The target is the NIF system FeS cluster assembly NifU N-terminal domain-containing protein from Marfavirus, or possibly one domain of it.

Target sequence: MKTVEIQRHIIAHVQVEVSNGYTQDLMIEVRGSTIFFRSRGKCTECNTMAAKAHAGKAINAAVALIPEMCDYERNEIGRLVLGLI

Starting nanobody, numbered sequentially along the chain: QVQLVESGGGLVQAGGSLRLSCAVSGRTSSTYTVGWFRQAPGKEREFVATIYWGRSISLYADSVKGRFTISRDTAKNMVFLQMNSLKIEDTALYYCAVSTDEDILGAIEEDQYDYWGQGTQVTVSS

This is the structural model for those sequences.
Amino acid sequence: MKTVEIQRHIIAHVQVEVSNGYTQDLMIEVRGSTIFFRSRGKCTECNTMAAKAHAGKAINAAVALIPEMCDYERNEIGRLVLGLI
Amino acid sequence: QVQLVESGGGLVQAGGSLRLSCAVSGRTSSTYTVGWFRQAPGKEREFVATIYWGRSISLYADSVKGRFTISRDTAKNMVFLQMNSLKIEDTALYYCAVSTDEDILGAIEEDQYDYWGQGTQVTVSS
Repeated sequence: MKTVEIQRHIIAHVQVEVSNGYTQDLMIEVRGSTIFFRSRGKCTECNTMAAKAHAGKAINAAVALIPEMCDYERNEIGRLVLGLI
Repeated sequence: QVQLVESGGGLVQAGGSLRLSCAVSGRTSSTYTVGWFRQAPGKEREFVATIYWGRSISLYADSVKGRFTISRDTAKNMVFLQMNSLKIEDTALYYCAVSTDEDILGAIEEDQYDYWGQGTQVTVSS
């Protein structure tokens, strides 16, 4: 008999500041070994193991959706993703 | 010293709504994070939602996505959990908690929270 592990699935809603004081909504969803990034109908992803090895993988996936994201927000997204996985 | 008082729990029919409140008081002059956790009978306490003070970041467990909304009133040091489309599975004792670690992001674990309320019961009936 195998013990079933309960996996945690977390959804983060982030309002990302872009130039001129505007914000864009970003959703980050961790499902299994995949991290999904969503903004205004577009989706990108990266692997959790890749993000653990190099937070830039997660940052690049988010930047692909919101290229005008400033360096501060990019760093915060990387920190948030690492806290979720 | 941070003190937390939850309110707003009660009995509600499935599909209904409740709004939980968490009043945060005590000596704090810095940003902090408020989270909601819940414990159903016979289960371990689980993460529900977190909101960061001073940032536009909120986190949700997948089980409550689209149904629950965490919000704050910074002038009154209040945090709210609006619970819509309630299900029988949402029945639990709901706790608010505070982390005073200004650098923490992704605060989804119980051991990341320093202060806890006593809980408010939410019971969802069919």

Every structure, gain and loss described here is computed, not measured.

Q: Binder Ile57, in CDR2, rests against target Val14. What does p.Ile57Asn do?

A: The predicted effect is negative, and no reliable bound arrangement emerges. A polar amide probably suits this greasy spot poorly.

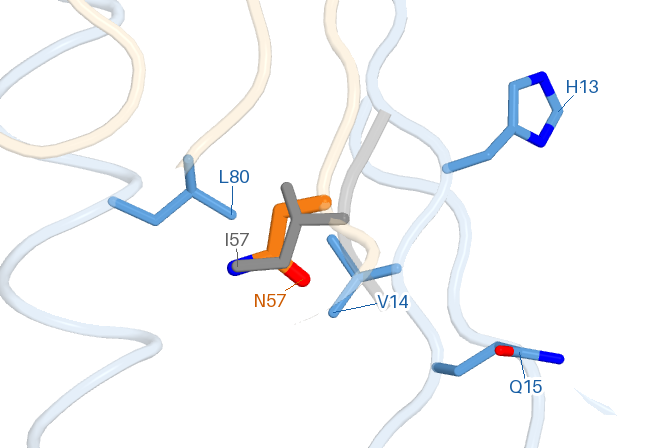
Close-up of p.Ile57Asn near target Val14 and Leu80, with the old side chain gray, the new one orange and target residues blue. In every panel, a dashed line is a polar contact in that particular model; the text counts only contacts that most of the models share.

Q: Binder Leu59 in CDR2 touches target Ala12 and Leu84. In CDR3, Gly106 grazes target Leu80, Gly83 and Leu84, and Ile108 meets target Ile10. How does p.Leu59Ser + p.Gly106Leu + p.Ile108Glu fare?

A: It is predicted to bind worse than the start, with an uncertain placement. Losing two hydrophobic side chains could be responsible, as could crowding at 106.

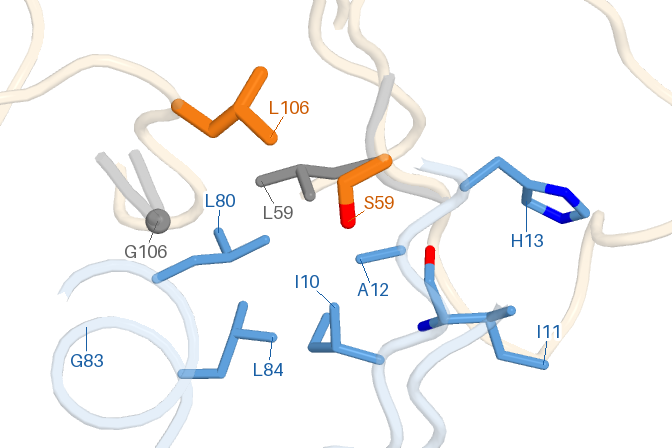
Mutations p.Leu59Ser + p.Gly106Leu, overlaid on the earlier pose, near target Ala12, Gly83 and Leu84.

Q: What if only the binder's contact with target Ile10 is changed, by p.Ile108Trp?

A: Predicted binding is worse, and the complex cannot be modelled with confidence. Tryptophan is hydrophobic too, but may be too bulky here.

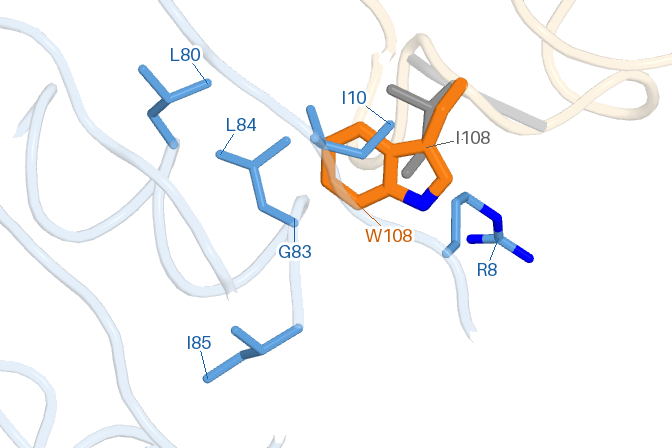
Mutation p.Ile108Trp, overlaid on the earlier pose, near target Arg8, Ile10 and Leu84.

Q: Binder Ser58, in CDR2, hydrogen-bonds backbone to backbone with target His13, while Gly106 skims the helix around target Gly83. What comes of p.Ser58Tyr + p.Gly106Tyr?

A: The predicted effect is negative, leaving no trustworthy pose. A ring may not fit where glycine lay near the helix, though either tyrosine could be at fault.

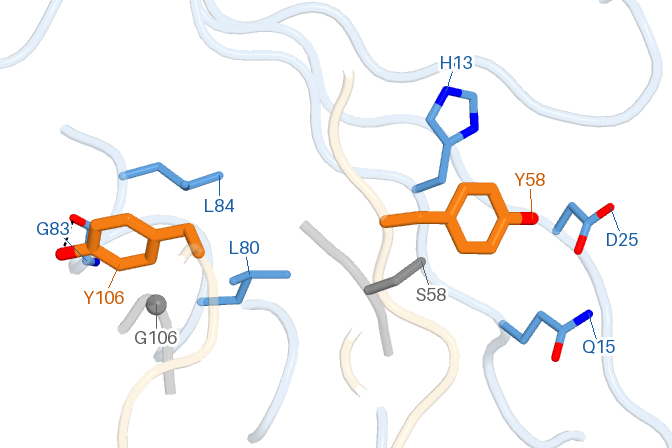
Mutations p.Ser58Tyr + p.Gly106Tyr near target His13, Gly83 and Leu84.

Q: With the same two starting residues, facing target His13 and the Gly83 helix, what about p.Ser58Met + p.Gly106Ala?

A: This design is predicted to bind better and becomes the best design so far. Met58 keeps the backbone bond and also lies against target His13, while Ala106 settles onto target Gly83 and Leu84. Both plausibly add nonpolar contact without crowding.

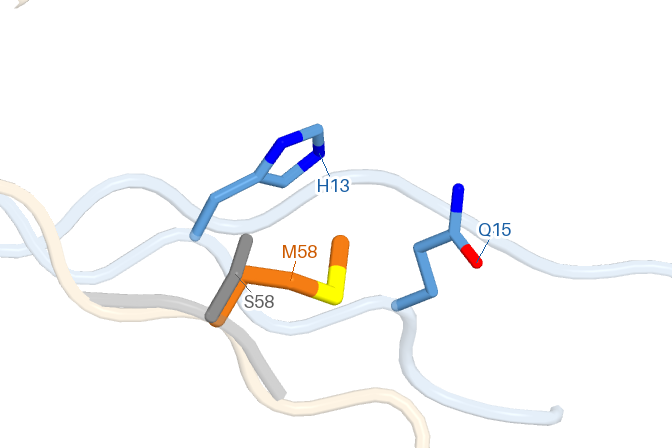
Mutation p.Ser58Met beside target His13 and Gln15.

Q: Binder Gly54 in CDR2 and Ala107 in CDR3 have no lasting target contact, and Ile108 now touches target Arg8 and Ile10. What follows from p.Gly54Ser + p.Ala107Pro + p.Ile108Leu?

A: The predicted effect is positive, and all three carry forward. Leu108 keeps the same partners, while Ser54 and Pro107 have none. Binder Ser56 gains a hydrogen bond to target Gln15, and binder Leu59 and Leu105 gain contact with target Leu84 and Gly83, respectively. Leu105 leaves target Leu80, and binder Asp103 loses its bond to the target at Arg79. Stiffer loops might explain the gain, but no single mutation can be credited.

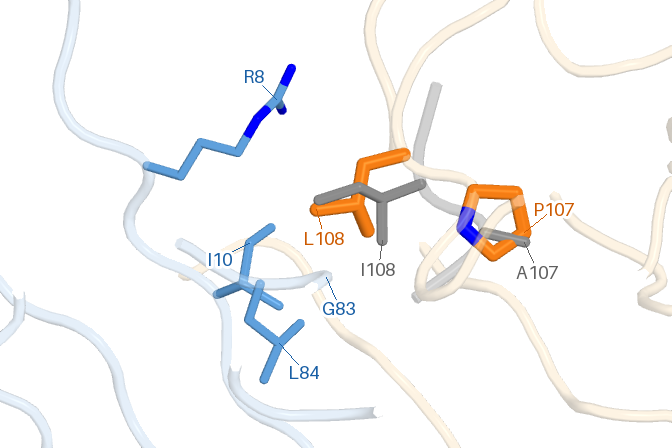
Mutations p.Ala107Pro + p.Ile108Leu near target Arg8, Ile10 and Leu84.

Q: Binder Leu59 lies against target Ala12 and Leu84. How does p.Leu59Met compare?

A: It is predicted to bind far worse than the best design so far. Met59 keeps both partners and reaches target Leu80, but binder Ile57 loses Leu80, and binder Leu105 and Leu108 lose target Gly83 and Arg8, respectively. The longer side chain seems to unsettle its neighbours.

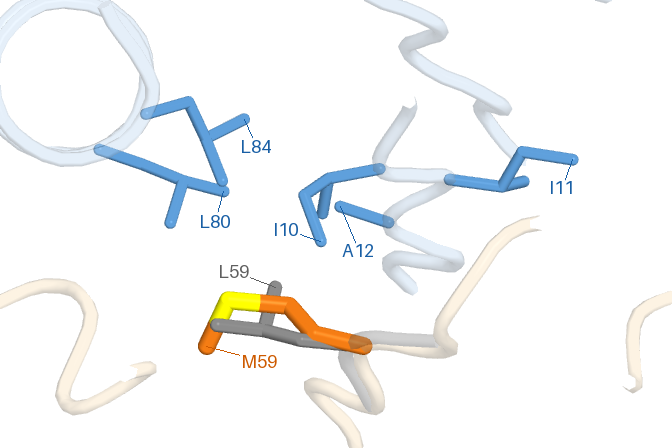
Mutation p.Leu59Met among target Ala12, Leu80 and Leu84.

Q: In the best design so far, binder Ile57 touches both target Val14 and Leu80. What is the effect of p.Ile57Pro?

A: The predicted effect is strongly negative, with no dependable pose. Proline lacks isoleucine's shape and may also distort the binder strand that pairs with the target.

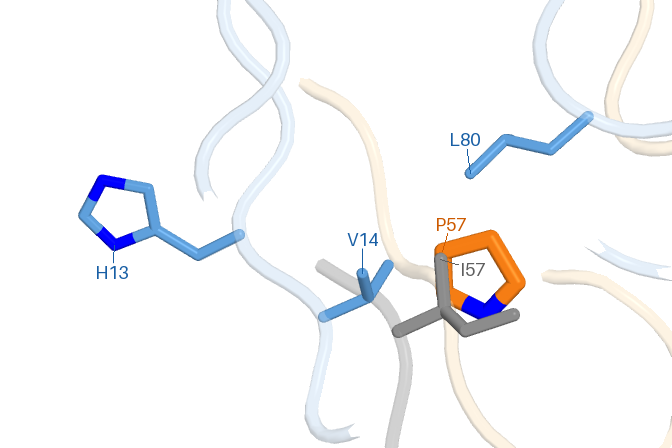
Mutation p.Ile57Pro near target His13, Val14 and Leu80.

Q: Binder Thr33, in CDR1, makes no persistent contact with the target. What happens with p.Thr33Ala?

A: The design is predicted to bind better, making it the best design so far. Ala33 has no steady target partner either, so the contacts do not explain the gain.

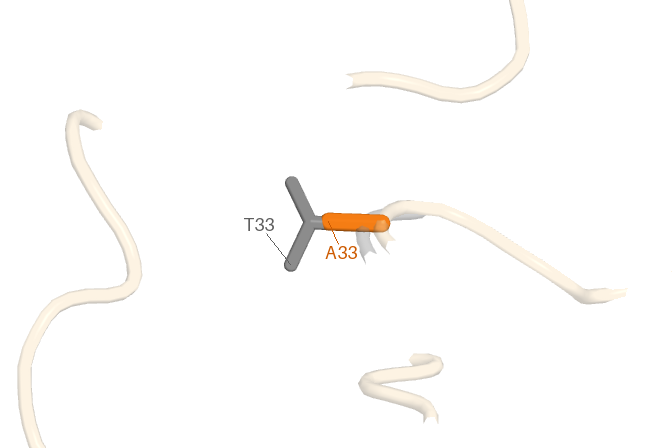
Mutation p.Thr33Ala, with no target residue close enough to be drawn.

Q: Binder Ile57 meets target Val14 and Leu80, Met58 lies along target His13, and Glu109 in CDR3 forms a salt bridge with target Arg8. Where does p.Ile57Ser + p.Met58Leu + p.Glu109Asn lead?

A: Predicted binding is much worse, and the binder finds no convincing position. Removing both a hydrophobic contact and a charge pair probably hurts, although the three mutations cannot be separated.

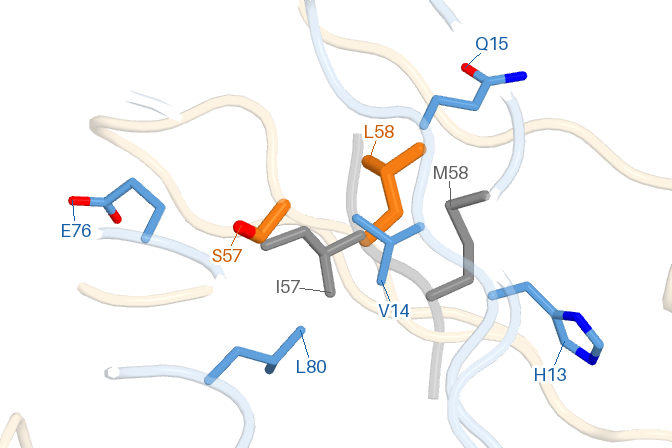
Mutations p.Ile57Ser + p.Met58Leu near target His13, Val14 and Leu80.

Q: Binder Arg55, in CDR2, forms salt bridges with target Glu73 and Glu76. Ile57 and Glu109 still face target Val14 and Arg8, respectively. What does p.Arg55Lys + p.Ile57Ala + p.Glu109Asp give?

A: The predicted effect is very negative. Asp109 keeps its salt bridge, but Lys55 holds only target Glu76, and Ala57 merely brushes target His13 and Val14. Binder Ser56 also loses a hydrogen bond to target Gln15, and binder Leu105 leaves target Leu82. Preserving the charges apparently cannot make up for the lost reach and bulk.

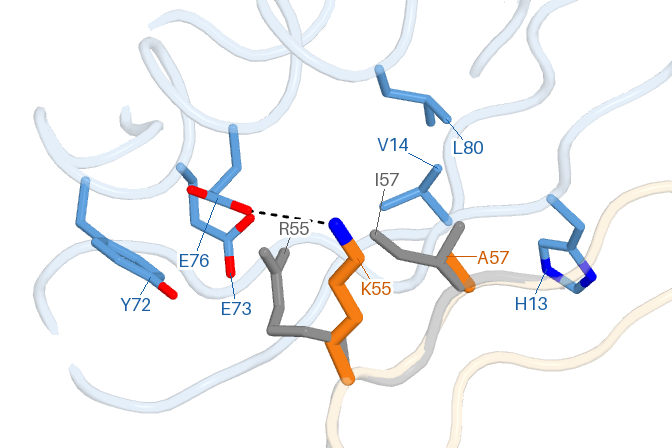
Mutations p.Arg55Lys + p.Ile57Ala near target Val14, Glu73 and Glu76.

Q: Binder Arg55 pairs with those target glutamates, and Ala106 sits against target Gly83. How about p.Arg55Thr + p.Ala106Gly?

A: This pair is predicted to bind far worse and yields no credible complex. Threonine cannot form salt bridges and glycine gives up a methyl contact, so either loss may matter.

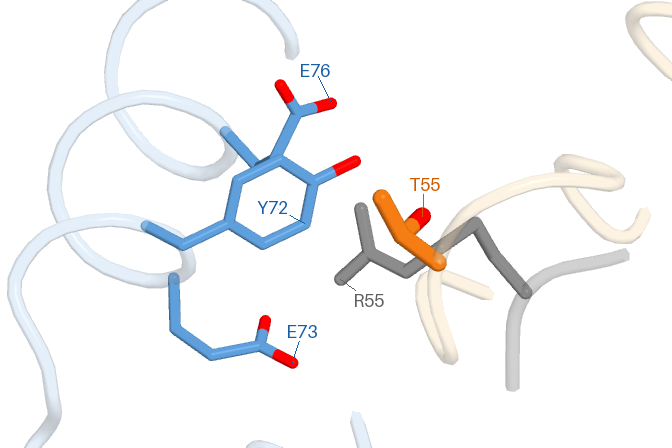
Mutation p.Arg55Thr near target Tyr72, Glu73 and Glu76.

Q: Binder Met58 meets target His13 through both backbone and side chain. What does p.Met58Ile change?

A: The predicted effect is negative. The backbone bond survives but the side-chain contact goes, while binder Tyr60 picks up His13 and binder Leu108 touches target Leu84. Isoleucine may be too short to lie along the histidine ring.

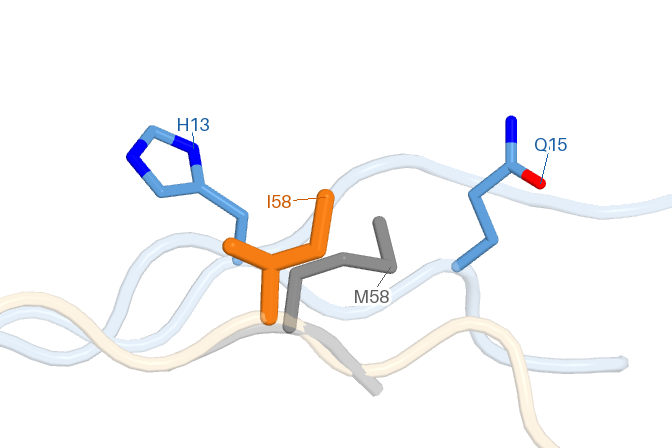
Mutation p.Met58Ile beside target His13 and Gln15.

Q: In CDR3, binder Leu105 covers target Arg79, Leu82 and Gly83, and Leu108 contacts target Arg8 and Ile10. What results from p.Leu105Met + p.Leu108Phe?

A: The design is predicted to bind much worse. Met105 only skims target Arg79 and Gly83, and Phe108 trades its partners for target Leu84. The binder's Arg55 loses its salt bridge to target Glu76, its Asp62 leaves target Ile11, and its Ala106 leaves target Gly83. Such widespread losses suggest that the whole binder shifts.

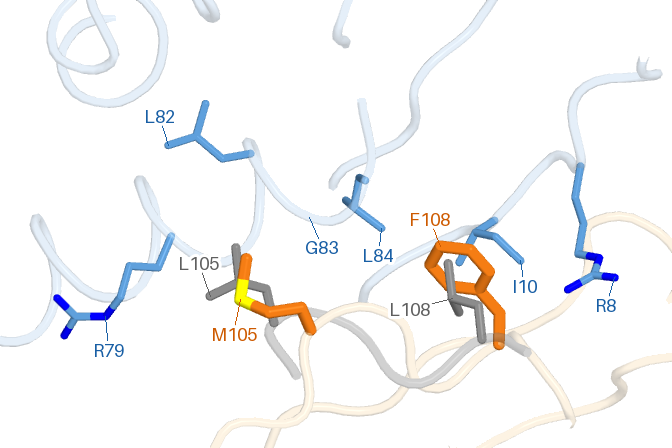
Mutations p.Leu105Met + p.Leu108Phe near target Ile10, Arg79, Gly83 and Leu84.

Q: Binder Ile57 spans target Val14 and Leu80. What happens when its isomer takes over, in p.Ile57Leu?

A: The predicted effect is strongly negative. Leu57 keeps both partners, and only binder Leu105's contact with target Leu82 disappears, so the contacts explain little. Given the other substitutions here, isoleucine's particular shape, with a branch next to the backbone that favors strands, may matter.

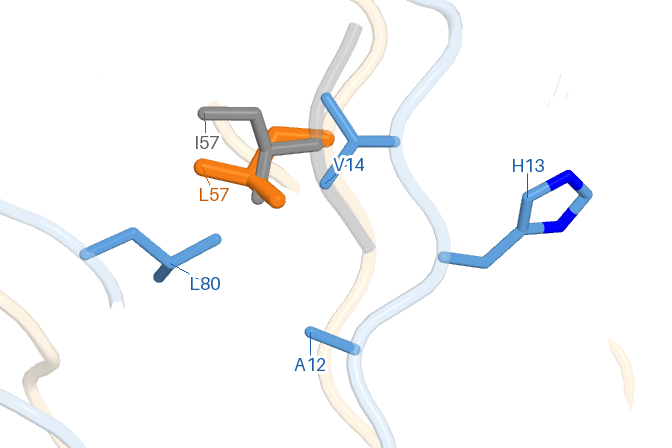
Mutation p.Ile57Leu near target Val14 and Leu80.

Q: Binder Met58 lies against target His13. What if p.Met58Ser restores the starting residue?

A: The reverted design is predicted to bind worse. Ser58 keeps the backbone bond but loses the side-chain contact, and binder Tyr60 again touches His13. Tested alone, this reversal suggests that methionine contributed to the earlier gain.

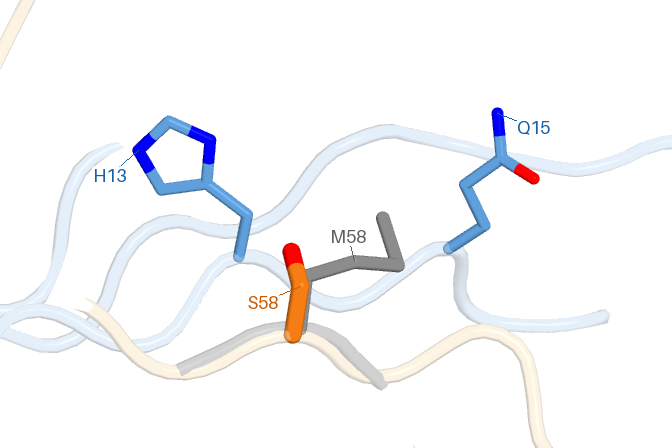
Mutation p.Met58Ser beside target His13 and Gln15.

The best design overall carries p.Thr33Ala + p.Gly54Ser + p.Ser58Met + p.Gly106Ala + p.Ala107Pro + p.Ile108Leu. It is predicted to bind far better than the start, with a confidently modelled interface.

Final sequence: QVQLVESGGGLVQAGGSLRLSCAVSGRTSSTYAVGWFRQAPGKEREFVATIYWSRSIMLYADSVKGRFTISRDTAKNMVFLQMNSLKIEDTALYYCAVSTDEDILAPLEEDQYDYWGQGTQVTVSS

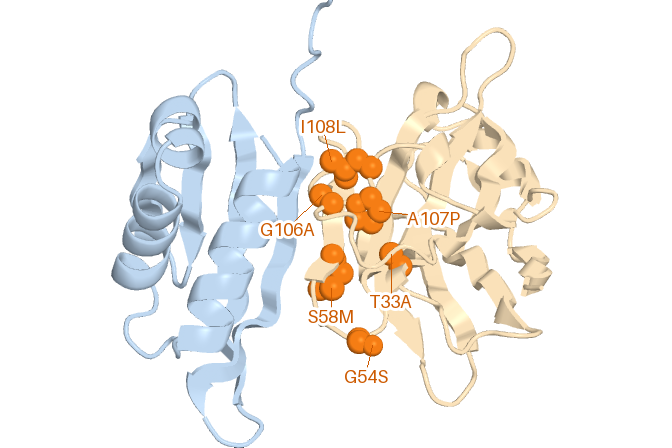
The final complex, with the target pale blue, the binder pale orange and side chains that differ from the start as orange spheres.

The predictions favor a binder that pairs with the target's strand edge. Binder Ser56, Met58, Tyr60 and Asp62 make backbone bonds to target Gln15, His13, Ile11 and His9, respectively. Along this stretch, binder position 57 prefers isoleucine against target Val14 and Leu80, 58 prefers methionine along target His13, and 59 prefers leucine against target Ala12 and Leu84.

In the binder's CDR3, the favored set is leucine at 105 and a small alanine at 106 against the target helix, with leucine at 108 by target Ile10. Binder Arg55 and Glu109 complement target Glu73/Glu76 and Arg8, though these binder residues, like Leu105 and Ala106, were only changed in combinations. Alanine at binder position 33 is favored for reasons the contacts do not reveal.

The predictions argue against polar residues at the hydrophobic contacts, aromatic rings at binder positions 106 and 108, and even conservative swaps at 57 and 59.